# Nanobody mutations against a DjlA N-terminal domain protein

The target is a co-chaperone DjlA N-terminal domain-containing protein from Verrucomicrobiaceae, possibly represented here by just one domain. Its site is mostly helical, with acidic, hydrophobic and histidine side chains, and takes in the C-terminal tail.

Target sequence: MTDHLASALLAAVSYIERRDVSEEIADEDVRVLEEIFHHLHLCSEAERECIRECARIVATQVTDARHRQSLSAVIENLDP

The binder is a 124-residue nanobody with this starting sequence: QVQLQESGGGLVQAGDSLRLSCAASGRTVVIYAVGWFRQAPGKEREFVAGIRWIASRTHYADFVKGRFTISRDNVKNTVYLQMNSLKPEDTAVYYCAASDEPGAGFEPEDLDYWGQGTQVTVSS

In silico complex, binder last:
Amino acid sequence: MTDHLASALLAAVSYIERRDVSEEIADEDVRVLEEIFHHLHLCSEAERECIRECARIVATQVTDARHRQSLSAVIENLDP
Amino acid sequence: QVQLQESGGGLVQAGDSLRLSCAASGRTVVIYAVGWFRQAPGKEREFVAGIRWIASRTHYADFVKGRFTISRDNVKNTVYLQMNSLKPEDTAVYYCAASDEPGAGFEPEDLDYWGQGTQVTVSS
Repeated sequence: MTDHLASALLAAVSYIERRDVSEEIADEDVRVLEEIFHHLHLCSEAERECIRECARIVATQVTDARHRQSLSAVIENLDP
Repeated sequence: QVQLQESGGGLVQAGDSLRLSCAASGRTVVIYAVGWFRQAPGKEREFVAGIRWIASRTHYADFVKGRFTISRDNVKNTVYLQMNSLKPEDTAVYYCAASDEPGAGFEPEDLDYWGQGTQVTVSS
């Protein structure tokens, strides 16, 4: 895993996706995620593929099923 | 640039069900929010239900909670409104509306694209 920017992004996005929060906070979290993915959709395909590959690698390293599921969701959400 | 087309409206009797569809077409743009609204003669347009792109998170107006269900089919790029236990008070033109802006709410002014509407009539 050589792209520290992608790794930092994945850590933040996965944290938001995995946390248990009130309905009100969950509504705000969804809006934050939409803003993040909006910017990622504006990236080049090469940049998105870099993030997808990093997510695949991290998914082989994590032991928590919910954490792994969050990384799969990132990959799916990079495909509009 | 996004075009929305509603379908599935019609005339039914109280207690019946209907399924409305909202098909989106146009250039490749992420649609972050899709909402259903309705407008009865002489009344203001009101929010019915909404669904967000992330996690398919759903929102409902109080008057429809438990009777209507919003869902989407990512393959068909279509949003559905399943309406059960219909009442004469549900008679209205139903509109789907959408936003391609992240974080947009479900107020009419937050939604940039609107369909032409489909009539739902529920008789006693």

Numbering is sequential along each chain and follows no antibody scheme. All structures and outcomes here come from computation, and none has been measured. Each mutant is built on and compared with the incumbent, the best design so far. Mutations always refer to the binder.

## R57S

Arg57, in the binder's CDR2, forms a salt bridge with target Asp27, hydrogen-bonds to the Glu23 backbone and packs against Ala26 and the target's Val30. With R57S, predicted binding suffers. Serine keeps only the contact with target Val30, probably because it lacks the reach and charge to engage this acidic stretch.

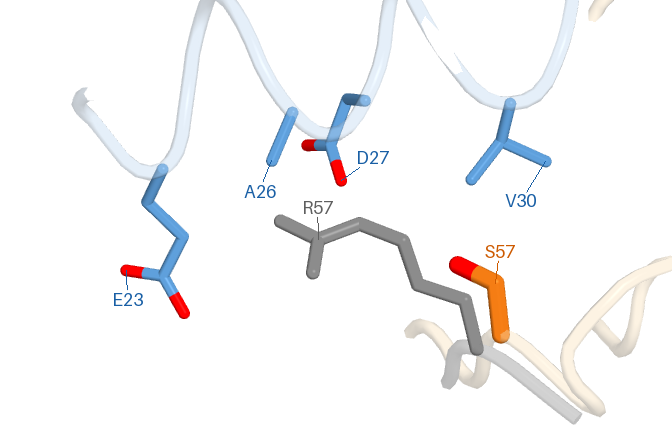
R57S near target Glu23, Ala26, Asp27 and Val30, with the old side chain gray, the new one orange and target residues blue. In every panel, a dashed line is a polar contact in that particular model; the text counts only contacts that most of the models share.

## V30I

The binder's own Val30, in CDR1, rests against target His41 and Pro80. Scoring V30I suggests essentially unchanged binding, and the incumbent stays. Isoleucine touches only His41, which binder Trp53 no longer contacts. The extra methylene appears to add nothing useful.

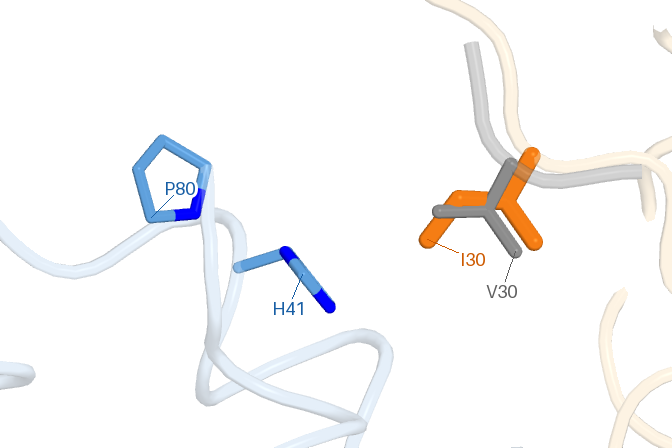
V30I with target His41 and Pro80.

## V30I/Y32L/R57L

This mutant changes binder Val30 and Arg57, with the contacts just described, and CDR1 Tyr32, which lies against target Glu34 and His38. Carrying all three mutations, the binder is predicted to bind less well than the incumbent.

Ile30 touches only His41, Leu32 keeps only Glu34, and Leu57 merely grazes Asp27. Binder Trp53 loses target Phe37, His41 and Asn77, while binder Asn74 gains a hydrogen bond to target Glu76. The missing salt bridge and ring are plausible causes, but cannot be separated here.

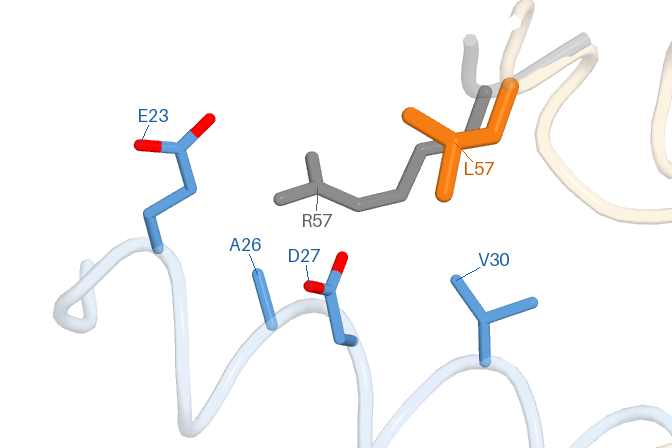
The R57L mutation of this mutant, with target Glu23, Ala26, Asp27 and Val30.

## P102D

Pro102, in CDR3, packs against target Glu34, Glu35 and His38. The P102D mutant performs on par with the incumbent in prediction and is not kept. Aspartate retains Glu34 and His38, Trp53 again loses its packing, and the Asn74 bond to target Glu76 reappears. That an acid is tolerated beside glutamates suggests a fairly permissive position.

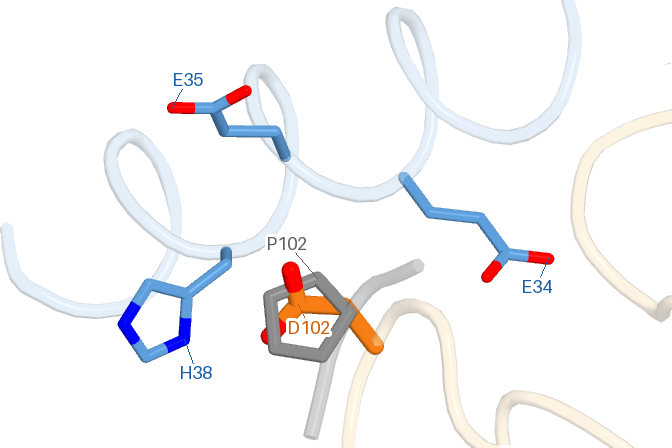
P102D with target Glu34, Glu35 and His38.

## Y32E/R52K/H59Y

Binder Tyr32 contacts target Glu34 and His38. In CDR2, Arg52 forms a salt bridge with Glu34 and touches target Val30, close to the like-charged Arg31, while His59 only brushes Asp27. When all three are replaced, predicted affinity falls sharply.

The mutant has no reliably modelled pose, so its contacts are unknown. Charge repulsion at position 32 or a poorer salt bridge from lysine could each contribute.

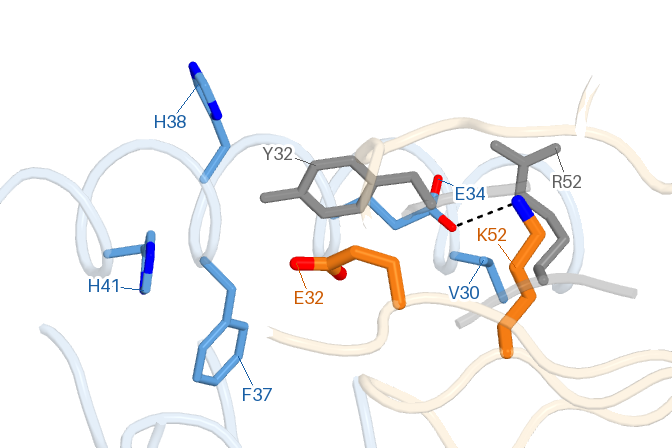
R52K and Y32E with target Val30, Glu34, Phe37, His38 and His41.

## Y32S/I54M/R57L

Along with Tyr32 and Arg57, this mutant replaces CDR2 Ile54, which sits against target Val30, Leu33, Glu34 and Phe37. Predicted binding suffers greatly, and the binder cannot be placed with confidence. Altering a ring, a hydrophobic contact and a salt bridge together may leave too little to hold it.

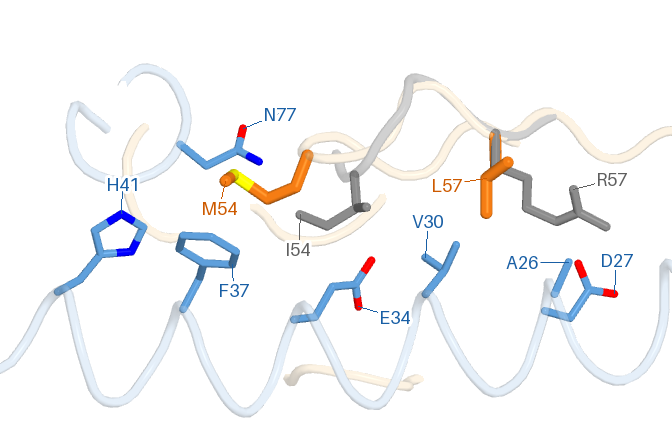
I54M and R57L, laid onto the earlier design's pose, with target Ala26, Asp27, Val30, Glu34, Phe37, His41 and Asn77.

## R57L

Here only Arg57 changes, the binder's link to target Glu23, Ala26, Asp27 and Val30. Scoring R57L suggests poorer binding. Leucine makes only glancing contact with target Val30. Since neither serine nor leucine substitutes, arginine's long, positively charged side chain is probably what this patch needs.

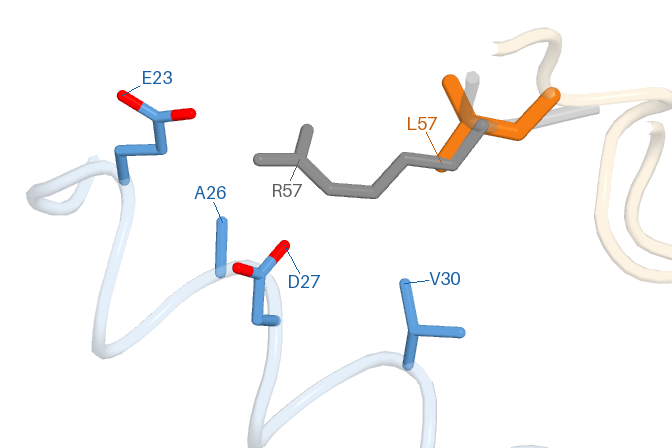
R57L with target Glu23, Ala26, Asp27 and Val30.

## V30W

Binder Val30 touches target His41 and Pro80. Carrying V30W, the binder improves in predicted binding and becomes the new incumbent.

Tryptophan keeps both partners and extends to target Arg48, Leu78 and Asp79. Its broad ring likely spans the space between helix and tail as valine and isoleucine cannot. Binder Asn74 gains the bond to target Glu76, and Trp53 gives up its packing against Phe37, His41 and Asn77.

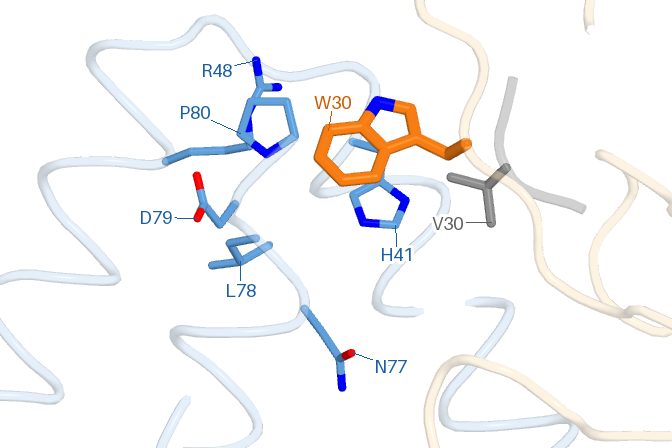
V30W with target His41, Arg48, Asn77, Leu78, Asp79 and Pro80.

## W30L

The new Trp30 contacts target His41, Arg48 and the tail from Leu78 to Pro80. The W30L mutant performs far worse than the incumbent in prediction.

Leucine reaches only His41. Binder Tyr32, which in the incumbent packs against and hydrogen-bonds to His41, loses both interactions, and Arg57 loses its bond to the target's Glu23 backbone. The large ring may therefore help seat other parts of the binder.

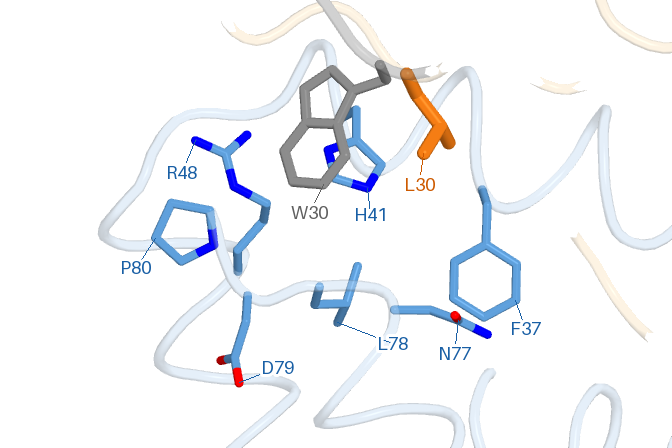
W30L with target Phe37, His41, Arg48, Asn77, Leu78, Asp79 and Pro80.

## E109G

Glu109, in CDR3, makes no consistent contact with the target. On its replacement by glycine, predicted affinity holds steady, and the incumbent stays. Glycine makes no lasting contact either, which fits a position outside the interface.

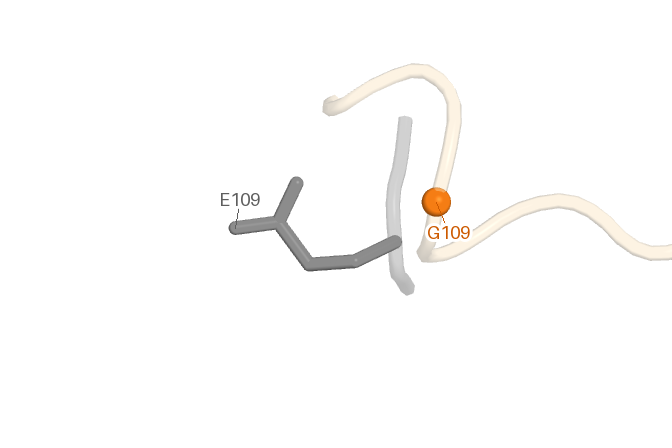
E109G, with no target residue near enough to draw.

## I54M

In the incumbent, Ile54 packs against target Leu33, Glu34, Phe37 and Asn77, and its backbone hydrogen-bonds to Asn77. With I54M, predicted binding declines. Methionine keeps the other partners but loses Asn77, and binder Arg57 loses its bond to the Glu23 backbone. A flexible, unbranched chain may fit this hydrophobic patch less snugly.

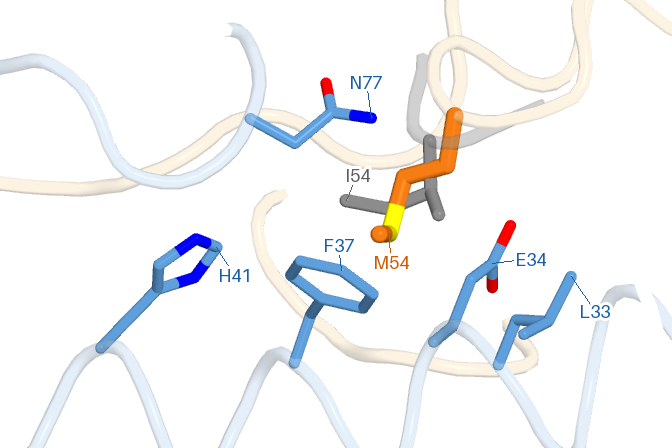
I54M with target Leu33, Glu34, Phe37, His41 and Asn77.

## F106Y

Phe106, also in CDR3, has no persistent target contact. Scoring F106Y suggests better binding, and this mutant becomes the incumbent. Tyrosine also stays clear of the target, although binder His59 gains a hydrogen bond to target Asp27. Any effect is presumably indirect, since contacts at position 106 do not explain it.

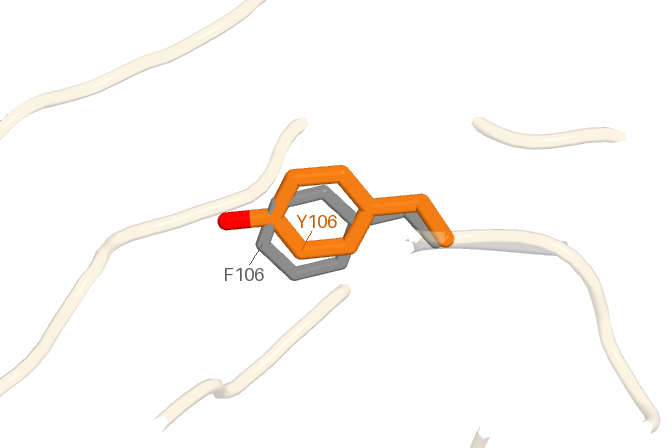
F106Y, with no target residue close enough to show.

## W30I

In the model of this incumbent, Trp30's only steady partner is target His41. Carrying W30I, the binder is impaired in predicted binding. Isoleucine still touches His41, but binder Tyr32 loses its packing and hydrogen bond there, as it does with W30L. This supports the inference that tryptophan helps position Tyr32.

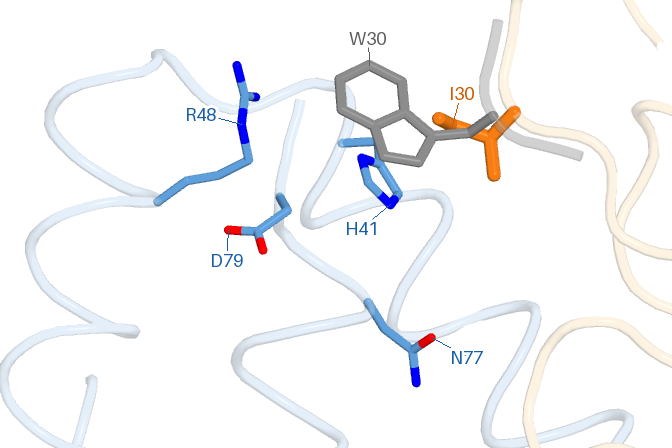
W30I with target His41, Arg48, Asn77 and Asp79.

## W53L/S56G/E109G

By now CDR2 Trp53 only skims target Asn77, and neither Ser56 nor Glu109 contacts the target consistently. This triple mutant is predicted to outperform the incumbent and replaces it.

Leu53 likewise skims Asn77, neither glycine makes a steady contact, and binder Ala55 now packs against target Val30. Less bulk and more backbone freedom may let CDR2 settle closer. No single mutation can be credited, though E109G alone is neutral in an earlier background.

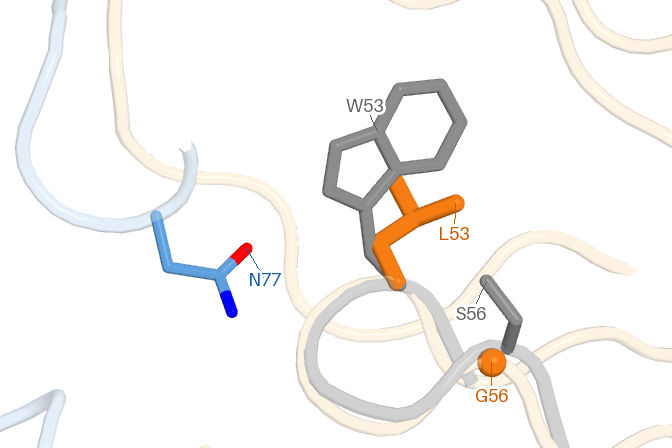
W53L and S56G with target Asn77.

## I54L

Ile54 still lies against target Leu33, Glu34, Phe37 and Asn77, with its backbone bonded to Asn77. When it becomes leucine, predicted affinity falls.

The packing partners remain, but the hydrogen bond goes. New contacts from binder Tyr32 to the target's His38 backbone and from Pro102 to Glu35 do not compensate. Methionine loses the same bond, so isoleucine's β-branched shape may hold the backbone where Asn77 can meet it.

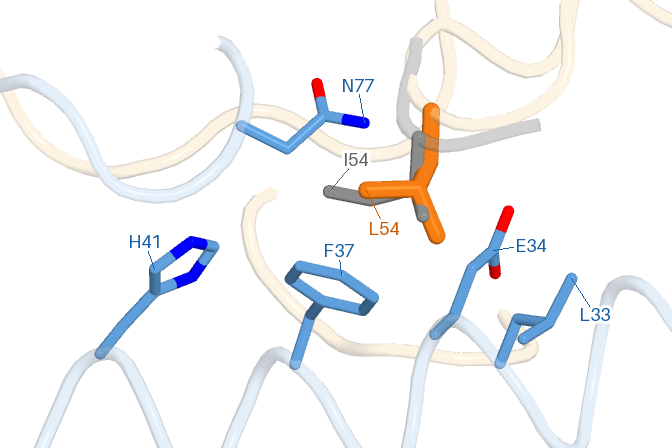
I54L with target Leu33, Glu34, Phe37, His41 and Asn77.

## R52N

Binder Arg52 pairs with target Glu34 and touches target Val30. With R52N, predicted binding suffers badly.

Asparagine hydrogen-bonds to Glu34 but gives up the salt bridge and the packing. Binder His59 loses its bond to Asp27, although Trp30 picks up target Arg48. A short neutral amide seems a poor substitute for arginine's charge and reach.

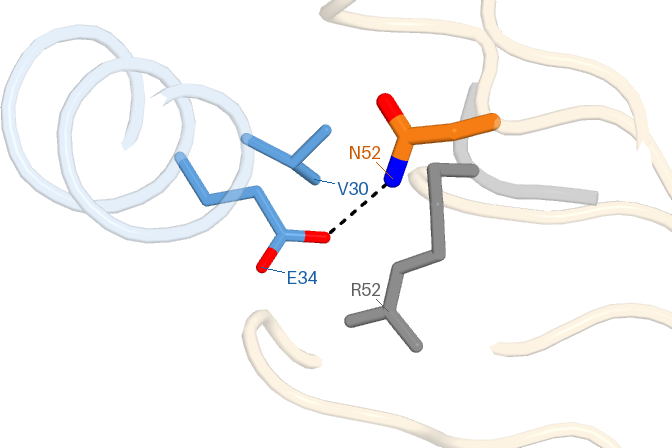
R52N with target Val30 and Glu34.

## Y32F

Binder Tyr32 packs against target Glu34, His38 and His41 and hydrogen-bonds to His41. Scoring Y32F suggests weaker binding. Phenylalanine keeps all that packing and adds Phe37, but cannot form the hydrogen bond. As the two residues differ only by a hydroxyl, that bond is the likely reason.

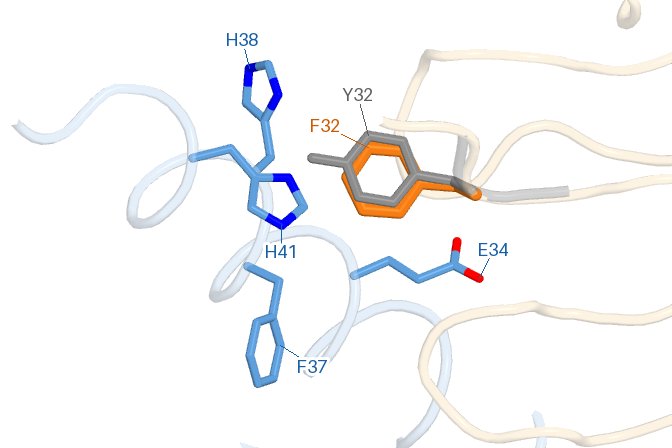
Y32F with target Glu34, Phe37, His38 and His41.

## Y32H

Histidine replaces the same tyrosine, which spans target Glu34, His38 and His41. Carrying Y32H, the binder is predicted to bind less well than the incumbent. His32 keeps Glu34 and His38 but loses His41, while binder Pro102 gains target Glu35. Although aromatic and able to hydrogen-bond, histidine is probably too short to stand in for tyrosine.

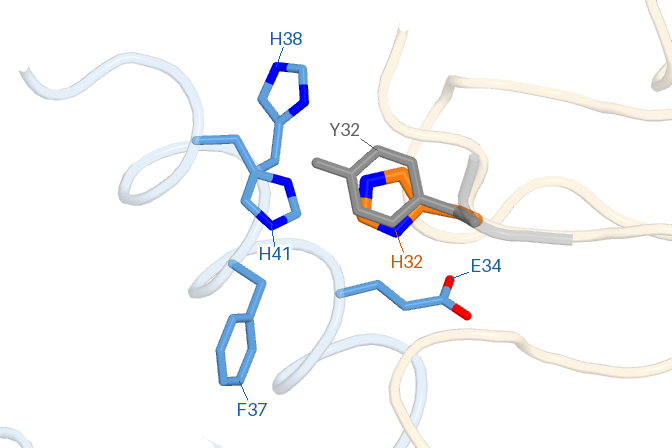
Y32H with target Glu34, Phe37, His38 and His41.

## Y32E

Glutamate replaces Tyr32, the ring against target Glu34 and His38 that also bonds to His41. This mutant performs far worse than the incumbent in prediction. The packing and hydrogen bond disappear, and Glu32 sits close to the target's Glu34, where repulsion likely adds to the loss.

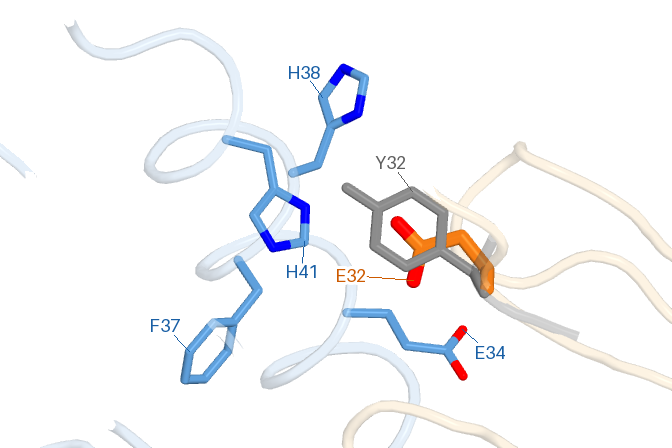
Y32E with target Glu34, Phe37, His38 and His41.

## The resulting design and the target's preferences

The best design carries V30W/W53L/S56G/F106Y/E109G. It is predicted to bind far better than the starting nanobody, with a confidently modelled interface.

Final sequence: QVQLQESGGGLVQAGDSLRLSCAASGRTVWIYAVGWFRQAPGKEREFVAGIRLIAGRTHYADFVKGRFTISRDNVKNTVYLQMNSLKPEDTAVYYCAASDEPGAGYEPGDLDYWGQGTQVTVSS

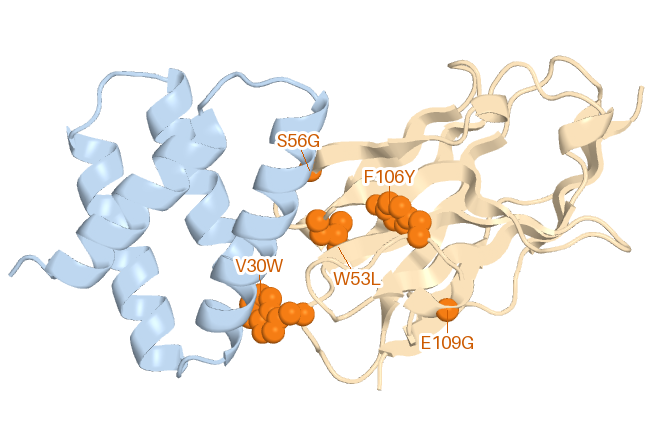
The whole final complex, with the target pale blue, the binder pale orange and side chains that differ from the start as orange spheres.

In CDR1, the predictions favor tryptophan at position 30, covering target His41 and the Leu78 to Pro80 tail. They favor tyrosine at 32, with its ring along Glu34 and His38 and a hydrogen bond to His41.

In CDR2, they favor isoleucine at 54, against target Leu33 and Phe37 with its backbone bonded to Asn77. Arginines suit the acidic helix face, at 52 for Glu34 and at 57 for Glu23 and Asp27. Supporting contacts come from binder Ala55 on target Val30, His59 on Asp27, Pro102 on Glu34 and His38, and the Gly103 backbone on Glu34. Tyr106 and the combined Leu53, Gly56 and Gly109 are also favored, apparently for indirect reasons.

The predictions disfavor smaller aliphatic residues at 30, shorter neutral ones at 52 or 57, and even conservative replacements at 32 or 54. An acid at 32, next to target Glu34, is especially to be avoided.